Q: How can a small binder cover exposed nonpolar side chains while accommodating the charged and polar groups around them? That is the problem at this site on a peptidylprolyl isomerase from Dikarya.

The target: MRSFIPAVIISLAAFAVAKEEAPTDLHIETTFMPEDCKVKAKAGDKIKVHYTGTLFDTGVQFDSSIPRGNPLPLTLGVGQVIKGWDQGLLDMCVGEHRKLTIPAFLAYGERGAGGVIPPNAALVFTTELVSLDSKSPSSDEL

The starting minibinder, 66 residues long: MSVREAFKFFLEFVQDMKESGGGLDEKEKLFFMIQFENFMEQRKEEISPEEKEEFIKEFKKLLLKQ

Co-folded model of the target and the binder:
């Protein structure tokens, strides 16, 4: 006559989603490789890149070049951009897409940036190398 | 590379974007302010107090020029 109500063990531990941990090193994933890659980006090259940047922890987008339709022009390897870009875009082929997962120390570090990038934020960028202007042979002599 | 050469490259970075897009919108200005802050922090041990004031002045001039 007495029914046990089985305890519905929906433990809060069952809702502890395995949170993806922030990367400790730069992670580079090629998400598309063109068939023909004759020239790869190297330090000193002028490149144009499309990108979308999101915070690793939240997935919130903080920036993208896509809405403008104008890729970001930059010189690779000279510190115009964060270290994770200067390292993570090396050897890209024109038309290659990469997902860069960048630890904070290769991004904006403990300081973050202007209320846009929180302190100690790991970042995720999707990138496409749109164009590449390799340095002429004379650039090796400076 | 000297810090002055690196700063020259940074100004070129701003200028190249201005030319490719016909100017800078407010998000692009914020982007370059963030990159400039990072540039100054990464090289702070190489930048004299006089250079710091010079670089800030030159960057703001370029960023705000129409």

A: Every structure and every effect on binding discussed here is computed rather than measured.

Q: Binder F13 rests against target L72, P73, L74, Q80 and V81, while binder L30, E37 and N38 meet target V116, R111 and Y108, respectively. What does F13->Y + L30->F + E37->Q + N38->L do?

A: It is computed to be strongly unfavorable, so the start remains the current lead. No reliable pose emerges. Burying a hydroxyl at position 13 may be costly, but no replacement is isolated.

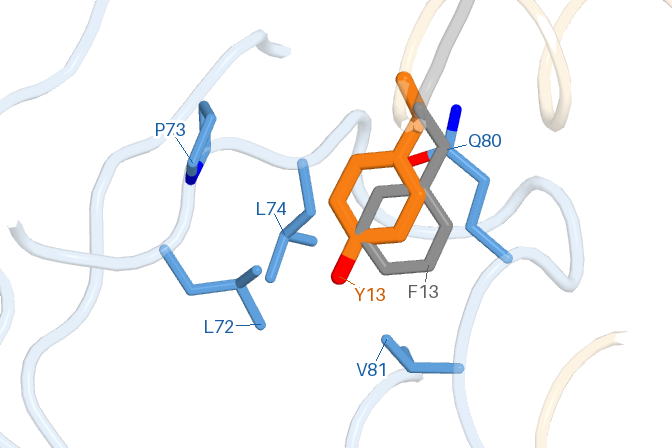
F13->Y overlaid on the earlier pose near target L72, L74 and V81, with the old side chain gray, the new orange and the target blue. In every panel, a dashed line is a polar contact in that particular model; the description keeps to bonds found in a majority of the models.

Q: Binder S20 has a backbone hydrogen bond with target N70, which binder G21 only grazes. What about S20->Q + G21->N?

A: This design is computed to be favorable and becomes the current lead. Q20 hydrogen-bonds to target K48 and the P71 backbone and lies against P73, while N21 hydrogen-bonds to target N70. The longer amides probably reach partners that serine and glycine cannot.

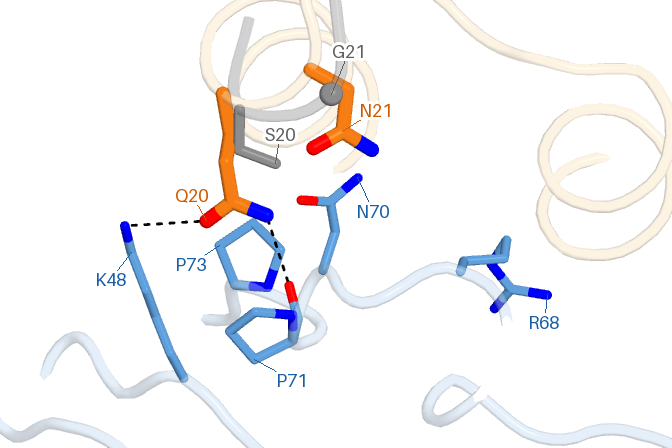
S20->Q + G21->N beside target K48, N70, P71 and P73.

Q: Binder E28 forms a salt bridge with target R68, and binder Q35 hydrogen-bonds to target Y108. How does E28->Q + Q35->F fare?

A: The pair is computed to be highly unfavorable. Q28 still touches R68 without the bridge, and F35 merely brushes target Q80 and Y108. Either lost polar interaction could be responsible.

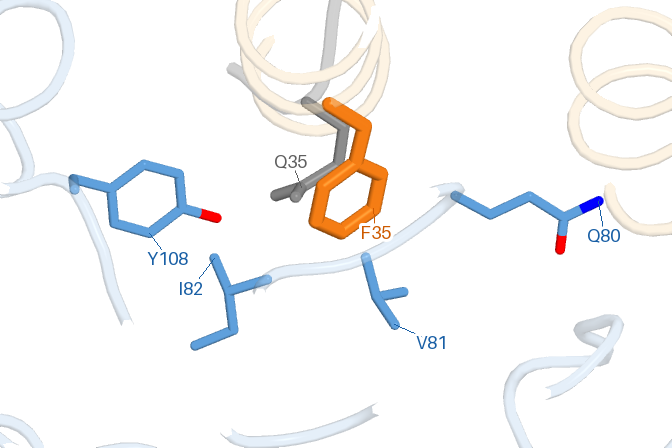
Q35->F near target Q80 and Y108.

Q: Binder F9 contacts target V78 and Q80, and binder M17 covers target L72 and P73. And F9->Y + M17->V?

A: The effect is computed to be neutral, so neither is kept. Y9 preserves both contacts, while V17 retains only P73, apparently at little cost.

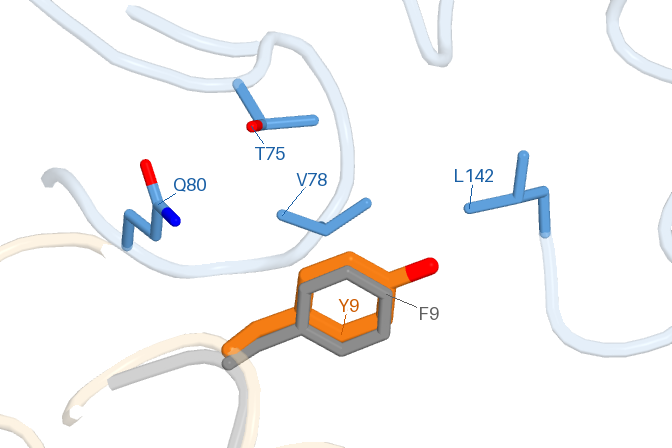
F9->Y near target T75, V78 and Q80.

Q: Binder F10 skims target Q80, and binder Q20 bonds to target K48 and P71. What follows from F10->N + Q20->E?

A: Little change is computed, and the current lead stays. N10 grazes target G79. E20 gains a salt bridge to K48 but loses the P71 bond, perhaps an even trade.

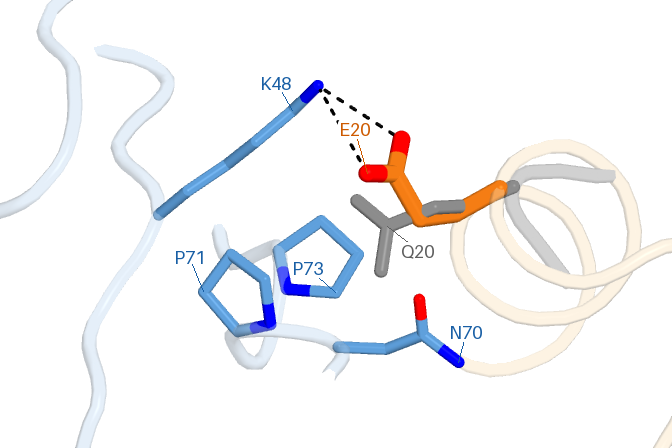
Q20->E beside target K48 and P71.

Q: Binder D16 pairs with target K46 and, like binder Q20, touches target P73. What about D16->Y + Q20->M?

A: That is computed to be very unfavorable, with no dependable pose. Removing the partners of both target lysines, K46 and K48, is a plausible cause.

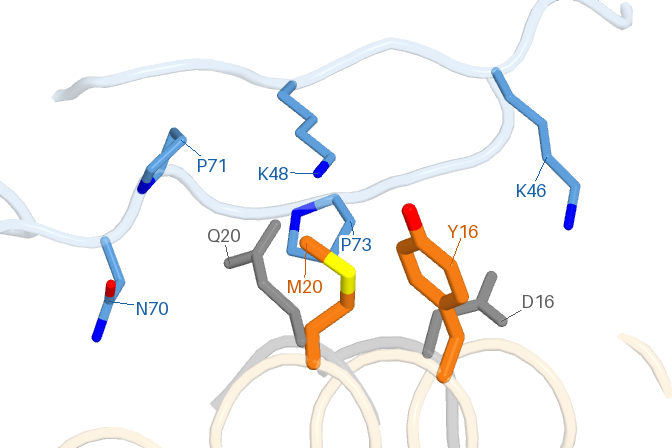
D16->Y + Q20->M overlaid on the earlier pose near target K46, K48 and P73.

Q: Binder F31 leans on target L72, and binder E41 bridges to target R111. How does F31->L + E41->F compare?

A: It is computed to be far less favorable, and its placement is uncertain. The lost ring at 31 or the lost charge at 41 might matter.

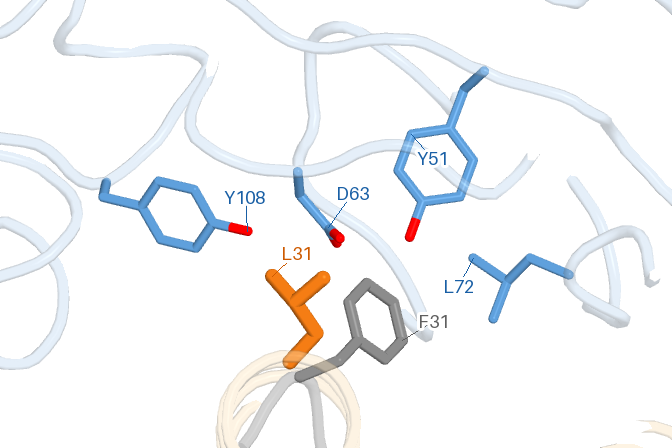
F31->L among target Y51, D63, L72 and Y108.

Q: With binder Q35 bonded to target Y108 and binder E41 paired with target R111, what does Q35->K + E41->R do?

A: The result is computed to be strongly unfavorable. K35 keeps the hydrogen bond, but R41 sits near the like-charged R111, and several contacts elsewhere disappear. Two added positive charges may be too much here.

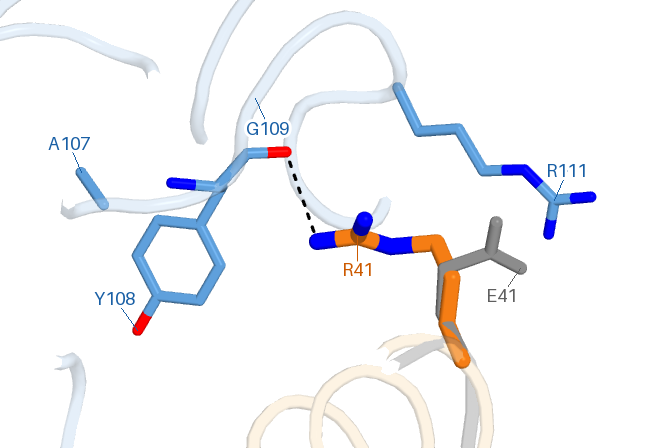
E41->R beside target Y108 and R111.

Q: Binder F9, N21, E28 and E37 meet target V78, N70, R68 and R111, respectively. What about F9->H + N21->Y + E28->D + E37->D?

A: This is computed to be about even and is not carried forward. H9 keeps its contacts, Y21 bonds to the target backbone at N70 and P71, and both aspartates retain their salt bridges. Charge may matter more than length for these acids.

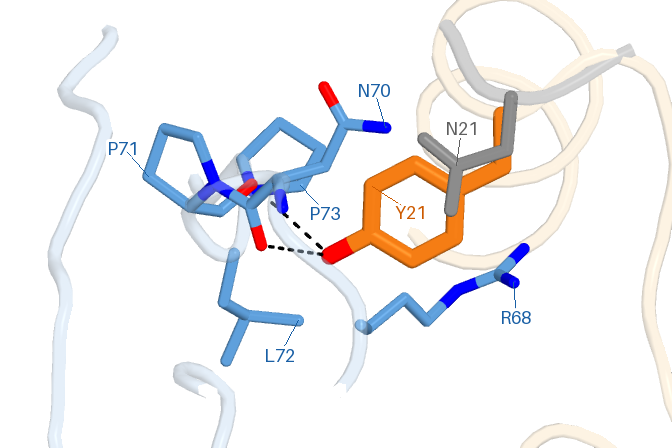
N21->Y near target R68, N70 and P71.

Q: Binder F31 touches target L72, and binder I34 nestles against target Y108, A113 and V116. And F31->M + I34->V?

A: These modest replacements are computed to be sharply unfavorable, leaving no trustworthy pose. Nonpolar character alone seems insufficient without the size or shape to fit.

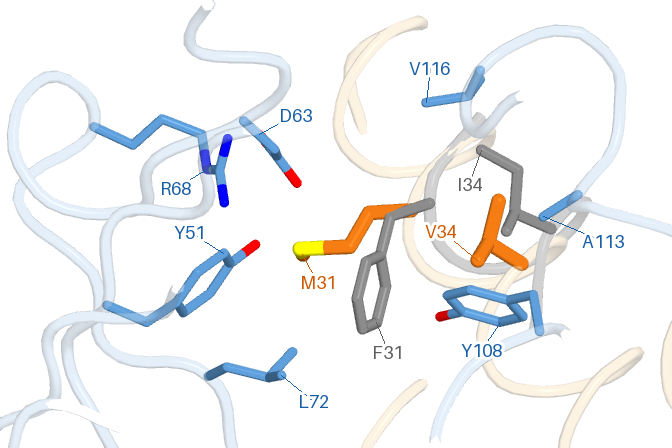
F31->M + I34->V among target L72, Y108, A113 and V116.

Q: Binder Q35 and N38 both contact target Y108. What happens with Q35->I + N38->W?

A: A large unfavorable effect is computed, and the binder cannot be placed reliably. Isoleucine cannot supply the side-chain hydrogen bond, and tryptophan may crowd Y108.

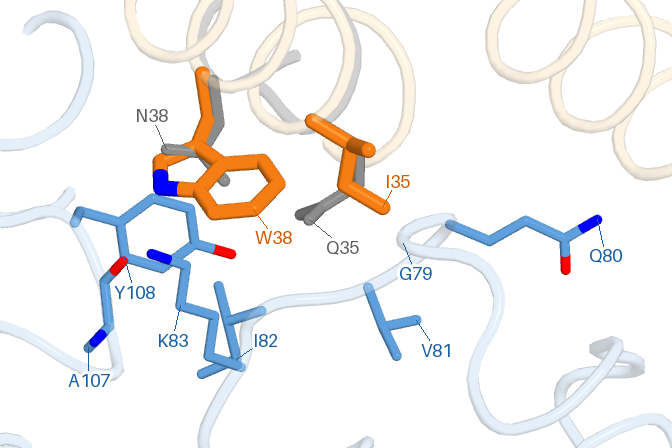
Q35->I + N38->W overlaid on the earlier pose near target I82 and Y108.

Q: Binder Q20 bonds to target K48 and P71, while binder N38 rests on target Y108. How about Q20->N + N38->I?

A: It is computed to be very unfavorable. Both new residues keep the old contacts, so those do not explain it. Binder I34 loses target Y108 and binder M1 loses target V78, possibly reflecting a shifted fit.

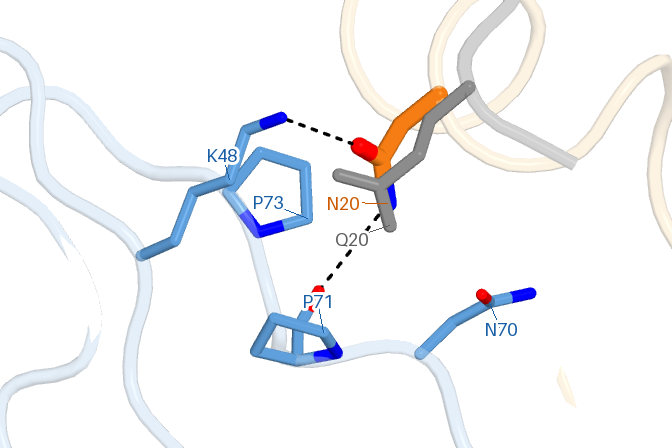
Q20->N beside target K48, P71 and P73.

Q: Binder Q20, N21 and F31 engage target K48, N70 and L72, respectively, and binder Q42 grazes target K83. What of Q20->N + N21->H + F31->E + Q42->D?

A: This design is computed to be heavily unfavorable and has no credible pose. A carboxylate against nonpolar L72 is one suspect among the four replacements.

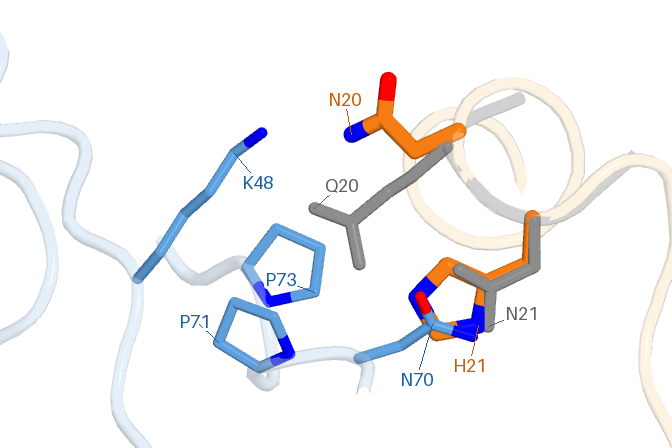
Q20->N + N21->H overlaid on the earlier pose near target K48 and N70.

Q: Binder M17 covers target L72 and P73, while binder N38, E41 and Q42 meet target Y108, R111 and, faintly, K83. What does M17->F + N38->L + E41->R + Q42->E do?

A: Together they are computed to be favorable, and this becomes the current lead. F17 adds target R68 to its contacts, L38 lies against Y108, and E42 still only skims K83. R41 hydrogen-bonds to the target backbone at Y108 and G112, which may offset repulsion from R111. No single replacement earns the credit, and N38->L and E41->R each appear in an earlier unfavorable design, so context seems to matter.

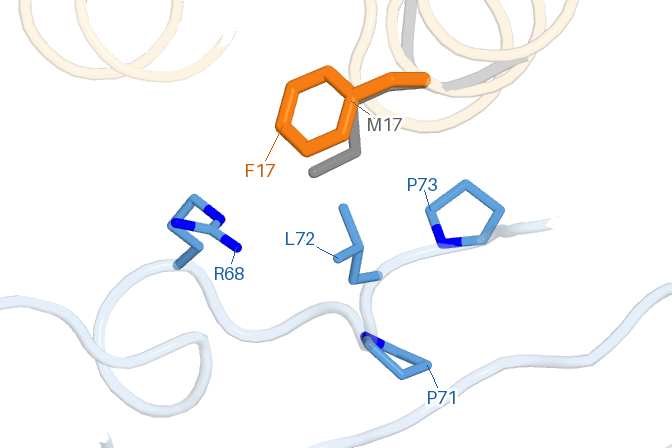
M17->F beside target R68, L72 and P73.

Q: Binder F9 meets target V78 and Q80, binder Q35 bonds to target Y108, and binder E51 and K57 in helix 3 have no lasting target contact. And F9->Y + Q35->E + E51->Q + K57->A?

A: The set is computed to be neutral, leaving the current lead in place. Y9 keeps its contacts and E35 still bonds to Y108, which probably explains the tolerance. Q51 and A57 remain unengaged.

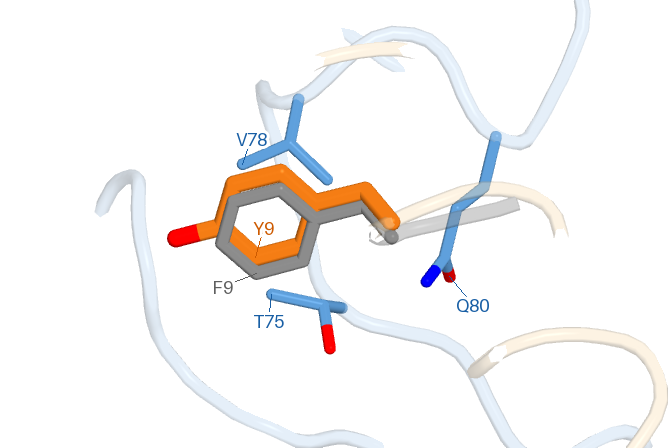
F9->Y beside target T75, V78 and Q80.

Q: Binder F13 sits against target L72, L74, Q80 and V81, while binder L30 now just brushes target V116. What about F13->I + L30->N?

A: That is computed to be strongly unfavorable, with no reliable placement. Given the marginal contact at 30, losing the ring at 13 seems the likelier cause.

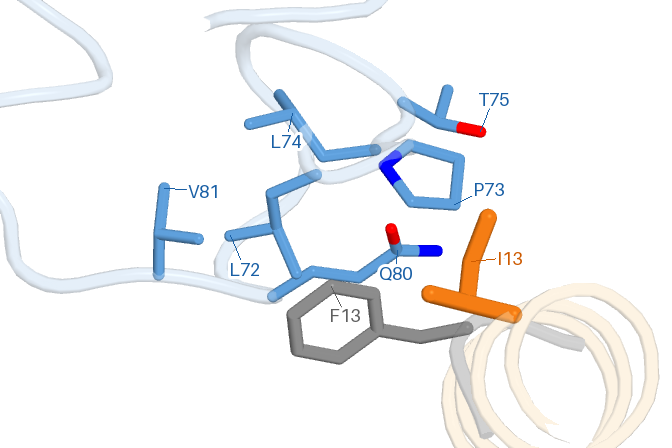
F13->I among target L72, L74, Q80 and V81.

Q: With binder F13 in that same patch and binder F9 on target V78, how does F9->Y + F13->A fare?

A: It is computed to be highly unfavorable. A13 reaches only target Q80, while Y9 keeps its contacts and adds target T75. Since F9->Y appears in two neutral designs, uncovering the nonpolar patch is the likely reason.

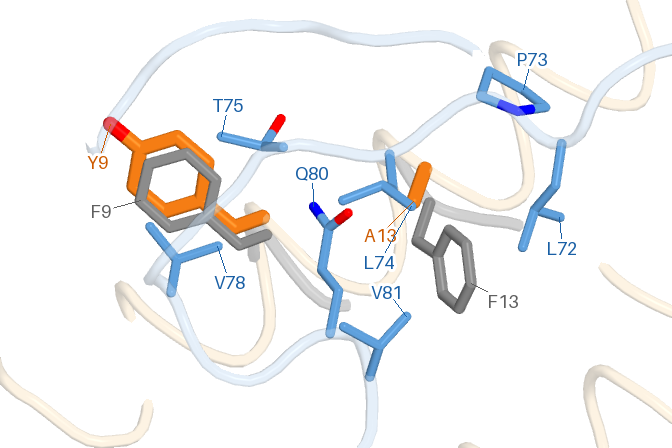
F9->Y + F13->A near target L72, L74, V78 and Q80.

Q: Which design is best overall?

A: The best predicted binder carries S20->Q + G21->N and M17->F + N38->L + E41->R + Q42->E, and its interface is modelled with confidence.

Its sequence: MSVREAFKFFLEFVQDFKEQNGGLDEKEKLFFMIQFELFMRERKEEISPEEKEEFIKEFKKLLLKQ

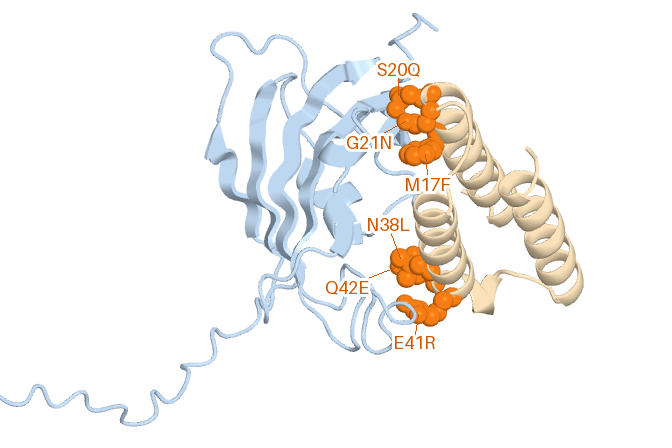
The final complex, with the target pale blue, the binder pale orange and side chains that differ from the start as orange spheres.

Q: What does this target want from a binder?

A: The predictions favor a closely fitted nonpolar center: binder F13 on target L72, L74 and V81, binder F17 and F31 on target L72, and binder I34 and L38 on target Y108. Around it they favor polar partners: binder D16 for target K46, glutamine or glutamate at 20 for target K48, a hydrogen-bonding residue at 21 for target N70, and glutamine or glutamate at 35 for target Y108. Arginine at 41 appears suitable when it reaches the target backbone, and binder position 9 accepts several rings.

They disfavor designs that shrink binder F13, F31 or I34, strip the partners from the target lysines, or put nonpolar residues at 35 or isoleucine or tryptophan at 38. Because every design combines replacements, these preferences for individual positions remain inferences.